The starting design is a 126-residue nanobody set against a zinc finger CGNR domain-containing protein from Tsukamurella. All structures and outcomes here are computed, so every change in binding is a prediction rather than a measurement.

Target: MFSYDTKSALASAAELVNTAPDATTGRLERLPDEAALRDFVARWGWTGPIPIRPDELDRVYAVRALLRELWDSAADEARAVSLINRMLREAHVLPQLARHDDWPYHLHGWSDETPIAERFLAEPAMGLVDMVRADALDRLRVCSAPDCAGVLVDFTRNSSRRYCDDGCNNRLNVAAYRARRA

Starting design: QVQLQESGGGLVQAGGSLRLSCAASERTLDEYAVGWFRQGPGKEREFAAAIVDDGDSTYYADSVKGRFTISRDNDKNTVYLQMNSLKPDDTAVYYCAAVRYVFPGGLRRAENYDYWGQGTQVTVSS

Backbone model:
């Protein structure tokens, strides 16, 4: 149903939310500095320039908080749509036809000069438009584990995913998620 | 959790063909990006091919383009690597790996994959 671009954009947004101190039982800020932000971006395999402005981390924290609010509001469609429209406006979404490696041309909401915080807003916002049009906001979930506030997006065929990825029982964060394979 | 099992490795003469399989025992692979990596003697692990869960999107290392084909059979919960026109330089342990999502540029990076098989040896004799 959904494109890989939509799935990866929303998965990256969920992972960004899960870097916050209260997203998992670990209560640790998983993006404490610019170096951690660069590692997070590298983990997702972003292509092209990765502009990081002064105070970009604070902007990323604001985007992370907005994404958390969206996940917490997913059951209220009118509220969620309002938040998605705000994301589209704040990211200054400028659709671009673009191509990555051997992939066909497809639509992007950002340019090579778009700073990281705006990309974390734009890319998920475009994917969320697809989710709303497919009546699929119920696939945005909070983890069902009793001691976890981590978020996820469920792209399973039978709509059955209820837990954070492998981190639902282990304090999920960007560094720990990536480091379990180092 | 996803437990991956490779099969289909072995000894083959240069110019020959071999098909590797990667199967999961507990969860469907059709919700994952699946990559094949290989490690030759004394070399670092390198990307060979990947397939994502949007149907036909596939990615190849330049060294295998045109000779290797990755495909998916959802009914059998299996990903295949068809290897044709094999060369001695293709001798390696081949690993399959899976990750739910990463941007396409990250599919080439072994460290982005969460689940790994044990590997299957492919030896190409001259």
């Amino acid at each position: 149903m959904f494109s890989y671009d939509t799935k990866s954009a929303l998965a990256s947004a969920a992972e960004l939310v899960n870097t916050a101190p209260d997203a998992t039982t670990g209560r640790l800020e998983r993006l404490p500095d610019e170096a951690a932000l660069r590692d997070f971006v590298a983990r997702w395999g972003w292509t092209g320039p990765i502009p990081i402005r002064p105070d970009e981390l604070d902007r990323v924290y604001a985007v992370r908080a907005l994404l958390r609010e969206l996940w917490d509001s997913a059951a209220d469609e009118a509220r969620a749509v309002s938040l998605i429209n705000r994301m589209l406006r704040e990211a200054h979404v400028l659709p671009q036809l673009a191509r990555h490696d051997d992939w066909p041309y497809h639509l992007h909401g950002w340019s090579d000069e778009t700073p990281i915080a705006e990309r974390f807003l734009a890319e998920p916002a475009m994917g969320l438009v697809d989710m709303v049009r497919a009546d699929a906001l119920d696939r945005l979930r909070v983890c069902s584990a009793p001691d976890c506030a981590g978020v996820l997006v469920d792209f399973t065929r039978n709509s059955s995913r209820r837990y954070c990825d492998d981190g639902c029982n282990n304090r999920l964060n960007v560094a720990a998620y990536r480091a379990r394979r180092a | 959790q996803v437990q991956l099992q490779e099969s289909g490795g072995g000894l083959v003469q240069a110019g020959g063909s071999l098909r590797l399989s990667c199967a999961a025992s507990e969860r469907t692979l059709d919700e994952y990006a699946v990559g094949w990596f290989r490690q030759g003697p004394g070399k670092e692990r390198e990307f060979a091919a990947a397939i994502v869960d949007d149907g036909d999107s596939t990615y190849y290392a330049d060294s295998v383009k045109g000779r290797f084909t990755i495909s998916r059979d959802n009914d059998k919960n299996t990903v295949y690597l068809q290897m044709n026109s094999l060369k001695p330089d293709d001798t390696a342990v081949y690993y399959c790996a899976a990750v739910r999502y990463v941007f396409p540029g990250g599919l080439r990076r072994a460290e982005n994959y969460d689940y790994w098989g044990q590997g299957t040896q492919v030896t190409v004799s001259s």

Residues are numbered sequentially along each chain, not by an antibody scheme. The binder's CDR3 makes most of the contacts: its Tyr101, Val102, Phe103 and Pro104 lie along the target's helical Tyr4, Lys7, Ser8, Ala11 and Trp44, while its Asn112 and Asp114 hold the target's Arg43. CDR2 meets the target's Tyr4, Lys7 and Trp103, and CDR1 reaches a target loop at Thr156 and Arg157. Each trial makes one or two swaps in the template, the best design up to that point.

## Trial 1: positions 101 and 114

Does the Y101R and D114L variant gain or lose affinity compared with the template?

It is predicted to lose a great deal, and no reliable pose emerges. The binder's Tyr101 rests against the target's Tyr4, Lys7, Ala11 and Phe155, where arginine would bring a positive charge near a lysine. Leucine cannot keep Asp114's salt bridge to the target's Arg43. Either swap could be responsible.

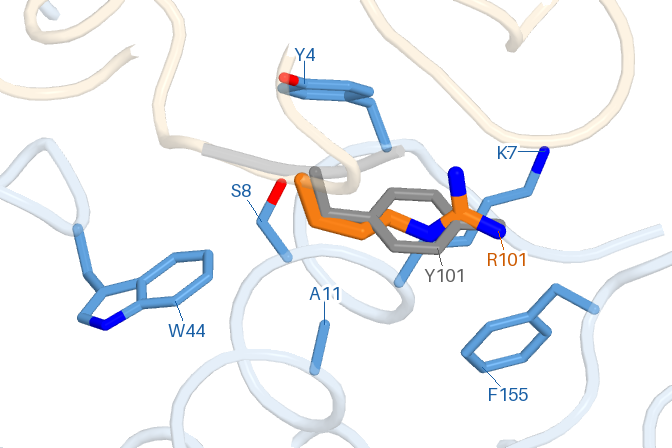
Y101R is shown with the old side chain in gray, the new one in orange and target residues, including Tyr4, Lys7 and Phe155, in blue. Here and below, any dashes link polar atoms that lie close in one sampled model; the discussion ignores those that don't recur across predictions.

## Trial 2: positions 31 and 101

Do E31D and Y101F make the nanobody bind more tightly?

Yes, the prediction is tighter binding, and this variant becomes the template. Phe101 keeps the tyrosine's partners and adds the target's Ser8, perhaps because the ring settles better without a hydroxyl. In CDR1, the shorter Asp31 stays against the target's Thr156 but gives up a hydrogen bond to Arg157's backbone. The credit cannot be divided between the swaps.

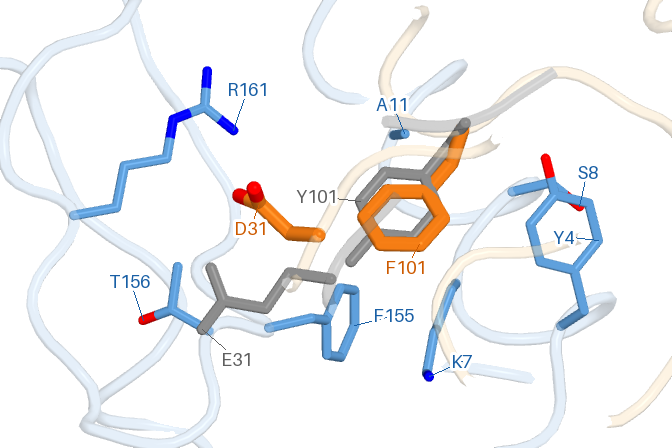
Y101F and E31D appear with target residues including Tyr4, Ser8, Phe155 and Thr156.

## Trial 3: position 112

Is N112E likely to hurt the interaction?

Yes, it is expected to hurt badly, leaving the placement uncertain. The binder's Asn112 lies against the target's Arg43 and hydrogen-bonds with it, including to its backbone. An acid beside an arginine sounds attractive, but glutamate is longer and lacks the amide hydrogens that can bond to a backbone carbonyl.

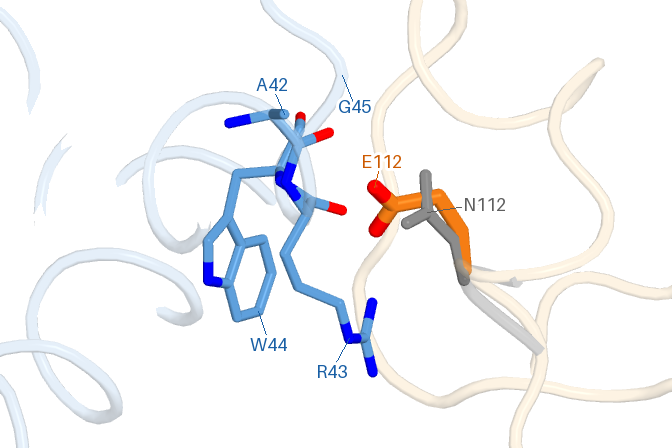
N112E, laid onto the earlier design's pose, is drawn beside the target's Ala42, Arg43 and Trp44.

## Trial 4: positions 101 and 102

What happens to affinity with F101L and V102T?

Predicted affinity falls steeply, with no dependable pose. Leucine removes the flat ring that the binder lays against the target's Tyr4 and Phe155. Threonine resembles Val102 in shape but would put a hydroxyl by the target's Trp44. Both plausibly weaken nonpolar packing.

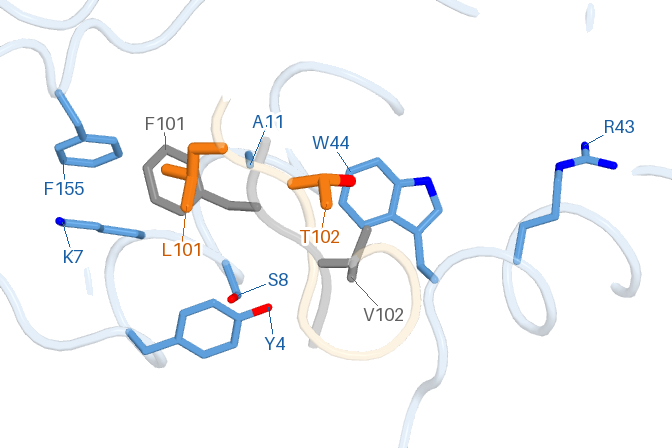
F101L and V102T are shown near the target's Tyr4, Trp44 and Phe155.

## Trial 5: position 112

Does the N112Q variant bind more tightly than the template?

No, it is modelled as binding less tightly. Glutamine keeps the amide but is a carbon longer, and it bonds to the backbone of the target's Ala42 instead of holding Arg43. The binder's Arg109 loses Ala42, and its Asp54 loses a salt bridge to the target's Lys7. Together with N112E, this suggests that asparagine's short reach matters.

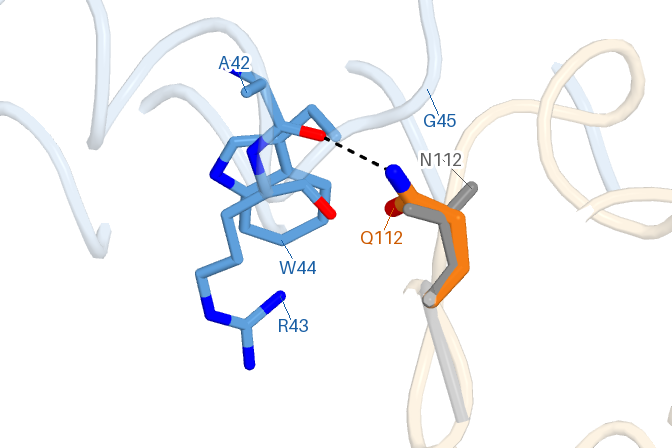
N112Q is shown by the target's Ala42 and Arg43, with the old binder laid onto the new pose.

## Trial 6: positions 30 and 59

Are D30Y and Y59F likely to harm binding?

Yes, the predicted harm is large. In CDR1, Tyr30 still leans on the target's Arg157 but cannot form the aspartate's salt bridge. In CDR2, Phe59 meets the target's Trp103 as the tyrosine does. The missing charge pair is the likelier cause, though neither swap is tried alone.

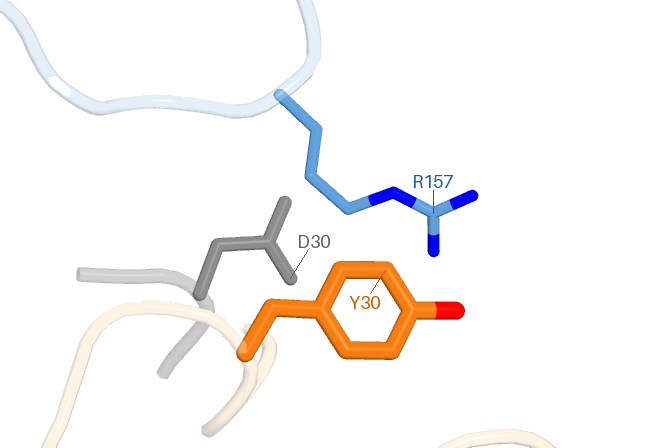
D30Y appears next to the target's Arg157.

## Trial 7: positions 102 and 109

Does affinity rise or fall with V102W and R109G?

It falls sharply in the prediction, which finds no trustworthy pose. The binder's Val102 sits between the target's Tyr4 and Trp44, where tryptophan may be too bulky. Glycine removes the Arg109 side chain that bonds to the backbone of the target's Ala42, and it may also loosen CDR3.

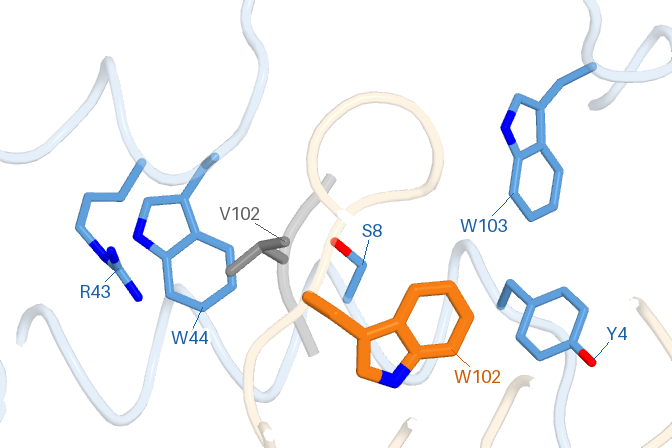
V102W is drawn among target residues including Tyr4, Arg43 and Trp44.

## Trial 8: position 103

Does F103P give a tighter binder?

Yes, computed binding is tighter, and the swap joins the template. The binder's Phe103 spreads over the target's Ser8, Ala9, Ser12, Trp44, Gly45 and Trp46, with a backbone hydrogen bond to Trp44. Proline keeps only the packing on Trp44 and Gly45, although the binder's Asp30 gains contacts with the target's Thr156 and Arg157. The local losses do not explain the improvement; one possibility is that Pro103, next to Pro104, stiffens CDR3 in a useful shape.

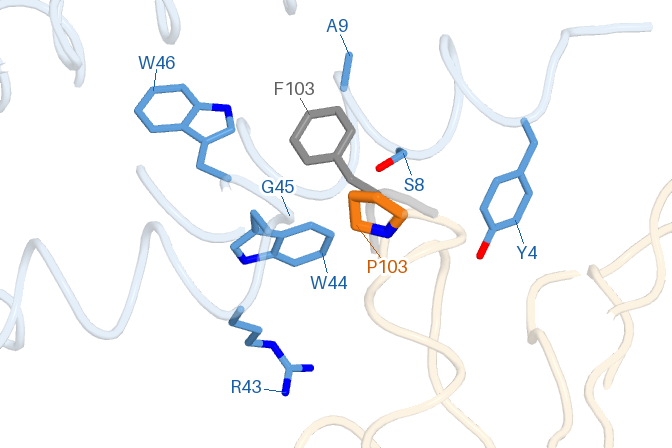
F103P is shown with target residues including Ser8, Trp44, Gly45 and Trp46.

## Trial 9: positions 101 and 107

Would F101V and L107Y be expected to hurt the interaction?

Yes, severely, and the modelled pose shifts. The small Val101 no longer reaches the target's Lys7 or Phe155. Tyr107, replacing a leucine that only grazes the target's Tyr4, finds the target's Asp102 and Trp103. Meanwhile the binder's Asp30 and framework Asp75 lose their salt bridges to the target's Arg157, which the new contacts apparently cannot offset.

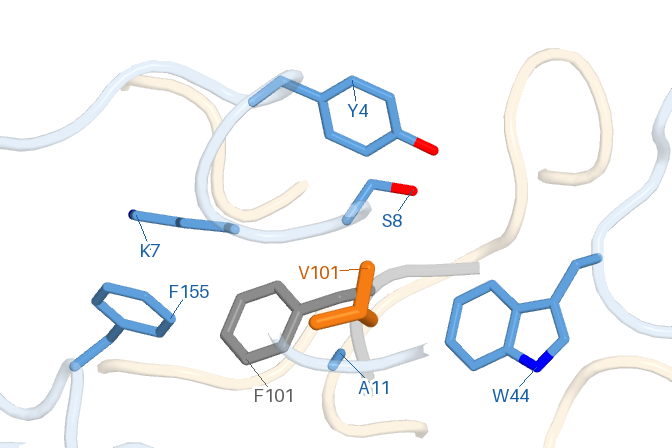
F101V appears with target residues including Tyr4, Lys7, Ala11 and Phe155.

## Trial 10: positions 101 and 102

Does the F101L and V102I variant gain affinity or lose it?

It is predicted to lose affinity. Leu101 keeps the target's Tyr4, Lys7 and Ala11 but lets go of Ser8 and Phe155. Ile102 preserves the backbone hydrogen bond to the target's Tyr4 and packs against Trp44. The loss is milder than with F101L and V102T, but the template has also changed, so isoleucine cannot simply be credited.

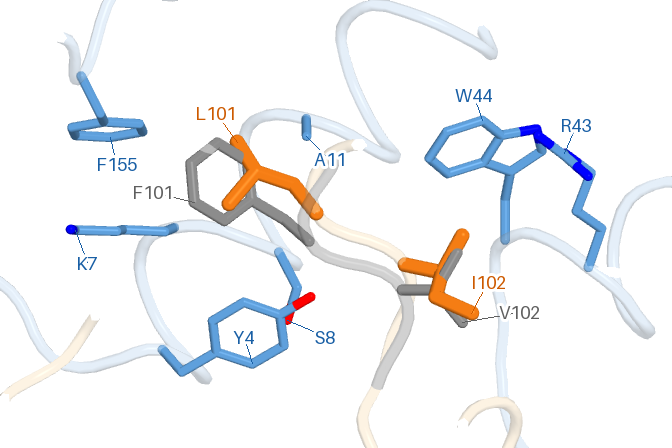
F101L and V102I are drawn near the target's Tyr4, Ser8, Trp44 and Phe155.

## Trial 11: position 100

Does the nanobody bind more tightly with R100E?

No, far less tightly by prediction, and without a convincing pose. The binder's Arg100 lies against the target's like-charged Arg161, which might seem to invite an acid. Yet it also forms a salt bridge with the target's Asp165. Glutamate would turn that attraction into repulsion, which probably outweighs any relief.

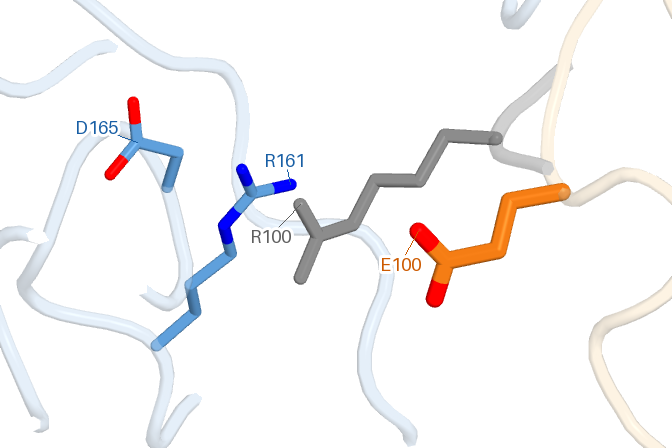
R100E is shown with the target's Arg161 and Asp165.

## Trial 12: positions 107 and 114

Is the interaction likely to suffer from L107D and D114E?

Yes, it is expected to suffer greatly, and the binder has no clear placement. Glutamate keeps Asp114's charge, but its extra length may spoil the salt bridge to the target's Arg43. Aspartate at 107 replaces a nonpolar CDR3 residue that scarcely meets the target, perhaps unsettling the loop. Their effects cannot be separated.

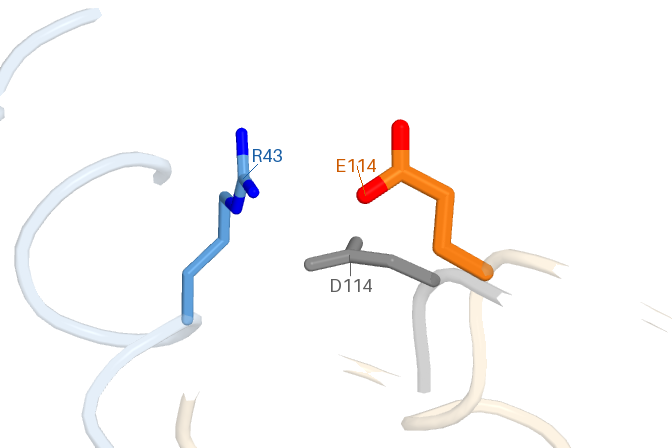
D114E appears beside the target's Arg43.

## Trial 13: positions 31 and 109

How does affinity respond to D31N and R109L?

Computed affinity drops a long way, and the pose becomes unreliable. The binder's Asp31 rests on the target's Phe155 and Thr156, and asparagine would remove its repulsion with the target's Asp154. The binder's Arg109 by now only brushes the target's Ala42. These contacts do not account for so large a loss.

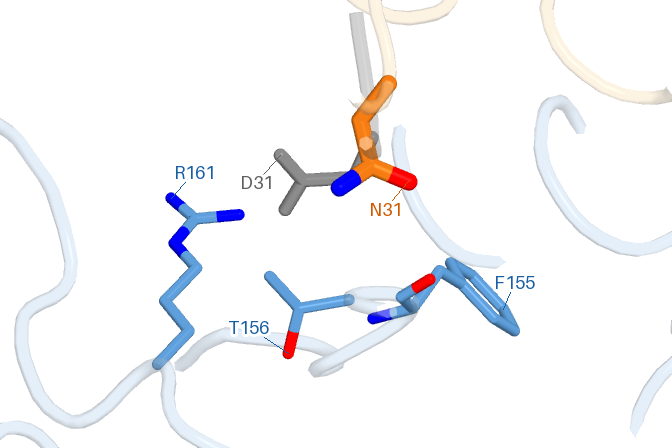
D31N is drawn with the target's Phe155, Thr156 and Arg161.

## Trial 14: positions 31 and 101

Do D31E and F101Y tighten binding?

No, they are predicted to weaken it. These swaps restore the starting residues, now alongside Pro103. Glu31 gains a salt bridge to the target's Arg161 but leaves Phe155, while Tyr101 loses both packing and a backbone hydrogen bond with the target's Ser8. Asp31 and Phe101 are thus favored as a pair in both settings.

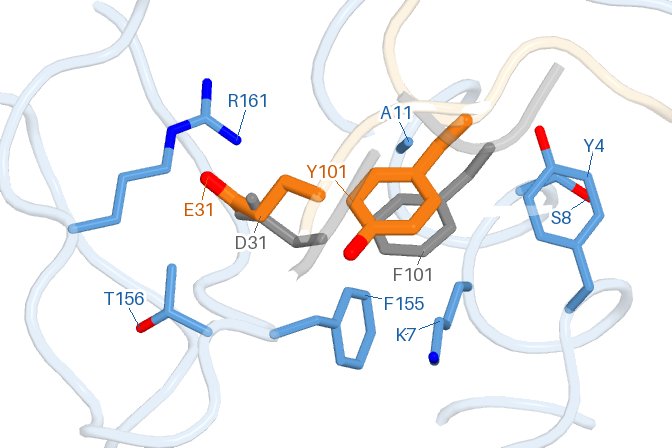
F101Y and D31E are shown near the target's Ser8, Phe155, Thr156 and Arg161.

## Trial 15: position 107

Is L107V likely to hurt binding?

Yes, the modelled loss is large, and the pose moves. Leu107 hardly touches the target's Tyr4, and valine makes equally faint contact with the target's Asp102. Yet the binder's Phe101 loses the target's Lys7 and its hydrogen bond to Ser8. Leucine may therefore serve mainly to support the shape of CDR3.

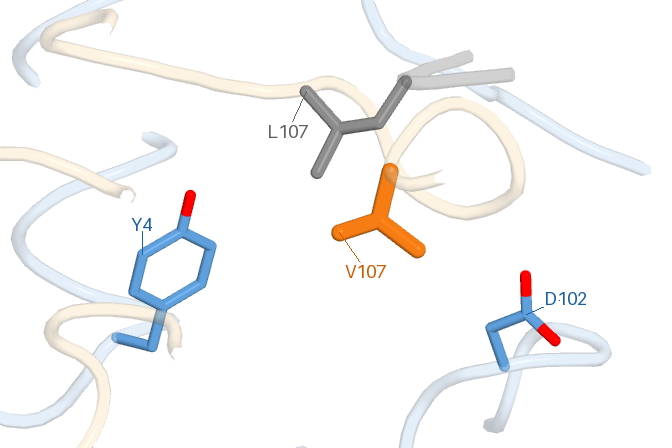
L107V appears with the target's Tyr4 and Asp102.

## Trial 16: positions 32 and 114

Do Y32N and D114I raise or lower affinity?

They lower predicted affinity. In CDR1, Tyr32 only skims the target's Asp165, and asparagine makes no lasting contact. Ile114 cannot form the salt bridge to the target's Arg43, and the binder's Asn112 also loses its backbone hydrogen bond there. The weakened hold on Arg43 seems the likelier cause.

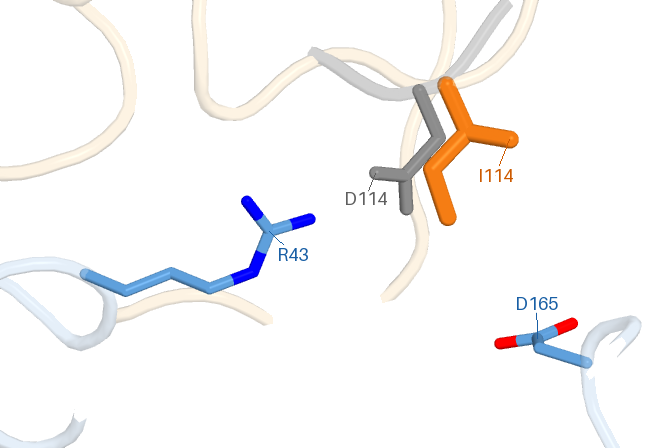
D114I is shown with the target's Arg43 and Asp165.

## Trial 17: positions 32 and 52

Does the Y32H and V52I variant bind more tightly than the template?

Yes, it is predicted to bind more tightly, and both swaps are kept. His32 has no stable contact with the target. In CDR2, Ile52 rests on the target's Tyr4 as valine does, and its extra carbon may fill the space better. The binder's Val102 also gains packing on the target's Arg43 and Trp44. Neither swap can claim the gain alone.

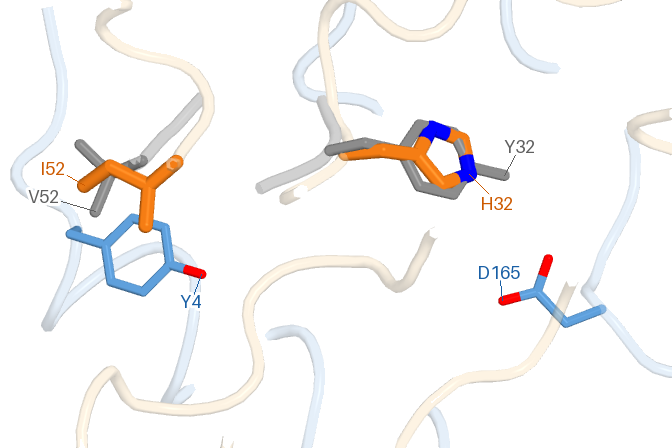
V52I and Y32H are drawn with the target's Tyr4 and Asp165.

## The resulting design

The best design carries E31D, Y32H, V52I, Y101F and F103P. It is predicted to bind far better than the starting design, with a confidently modelled interface.

Final design: QVQLQESGGGLVQAGGSLRLSCAASERTLDDHAVGWFRQGPGKEREFAAAIIDDGDSTYYADSVKGRFTISRDNDKNTVYLQMNSLKPDDTAVYYCAAVRFVPPGGLRRAENYDYWGQGTQVTVSS

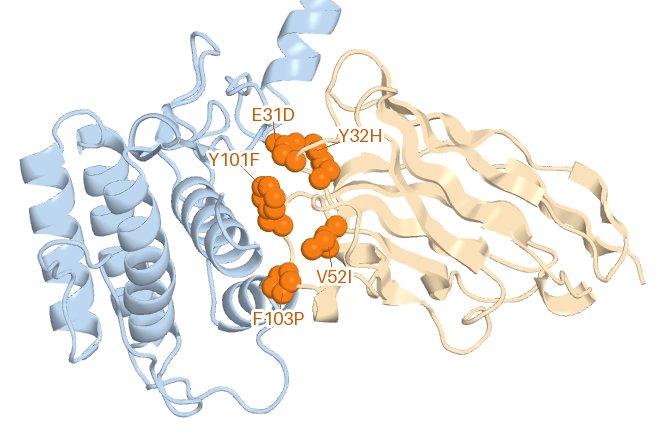
The whole final complex shows the target in pale blue, the binder in pale orange and the side chains that differ from the start as orange spheres.

## What this target wants

The predictions favor a nonpolar CDR3 core against the target's helices. That means phenylalanine at binder position 101, spanning the target's Tyr4, Lys7, Ser8, Ala11 and Phe155, a compact valine at 102, and proline at 103 against the target's Trp44. From CDR2, Ile52 also covers the target's Tyr4, and Asp53 pairs with its Lys7.

Around that core, they favor polar side chains of the right length and charge: Asn112 and Asp114 for the target's Arg43, Arg100 for its Asp165, Asp30 and Asp75 for its Arg157, and Asp31 against its Thr156. Single swaps support Arg100, Pro103, Leu107 and Asn112 directly, while the other preferences rest on paired swaps or modelled contacts.

The predictions argue against lengthening residue 112, reversing the charge at 100 or trading Leu107 for valine. Less directly, they discourage removing the ring at 101, the acids at 30 and 114, or the arginine at 109. Even a residue that scarcely meets the target deserves care, since it may hold its loop in place.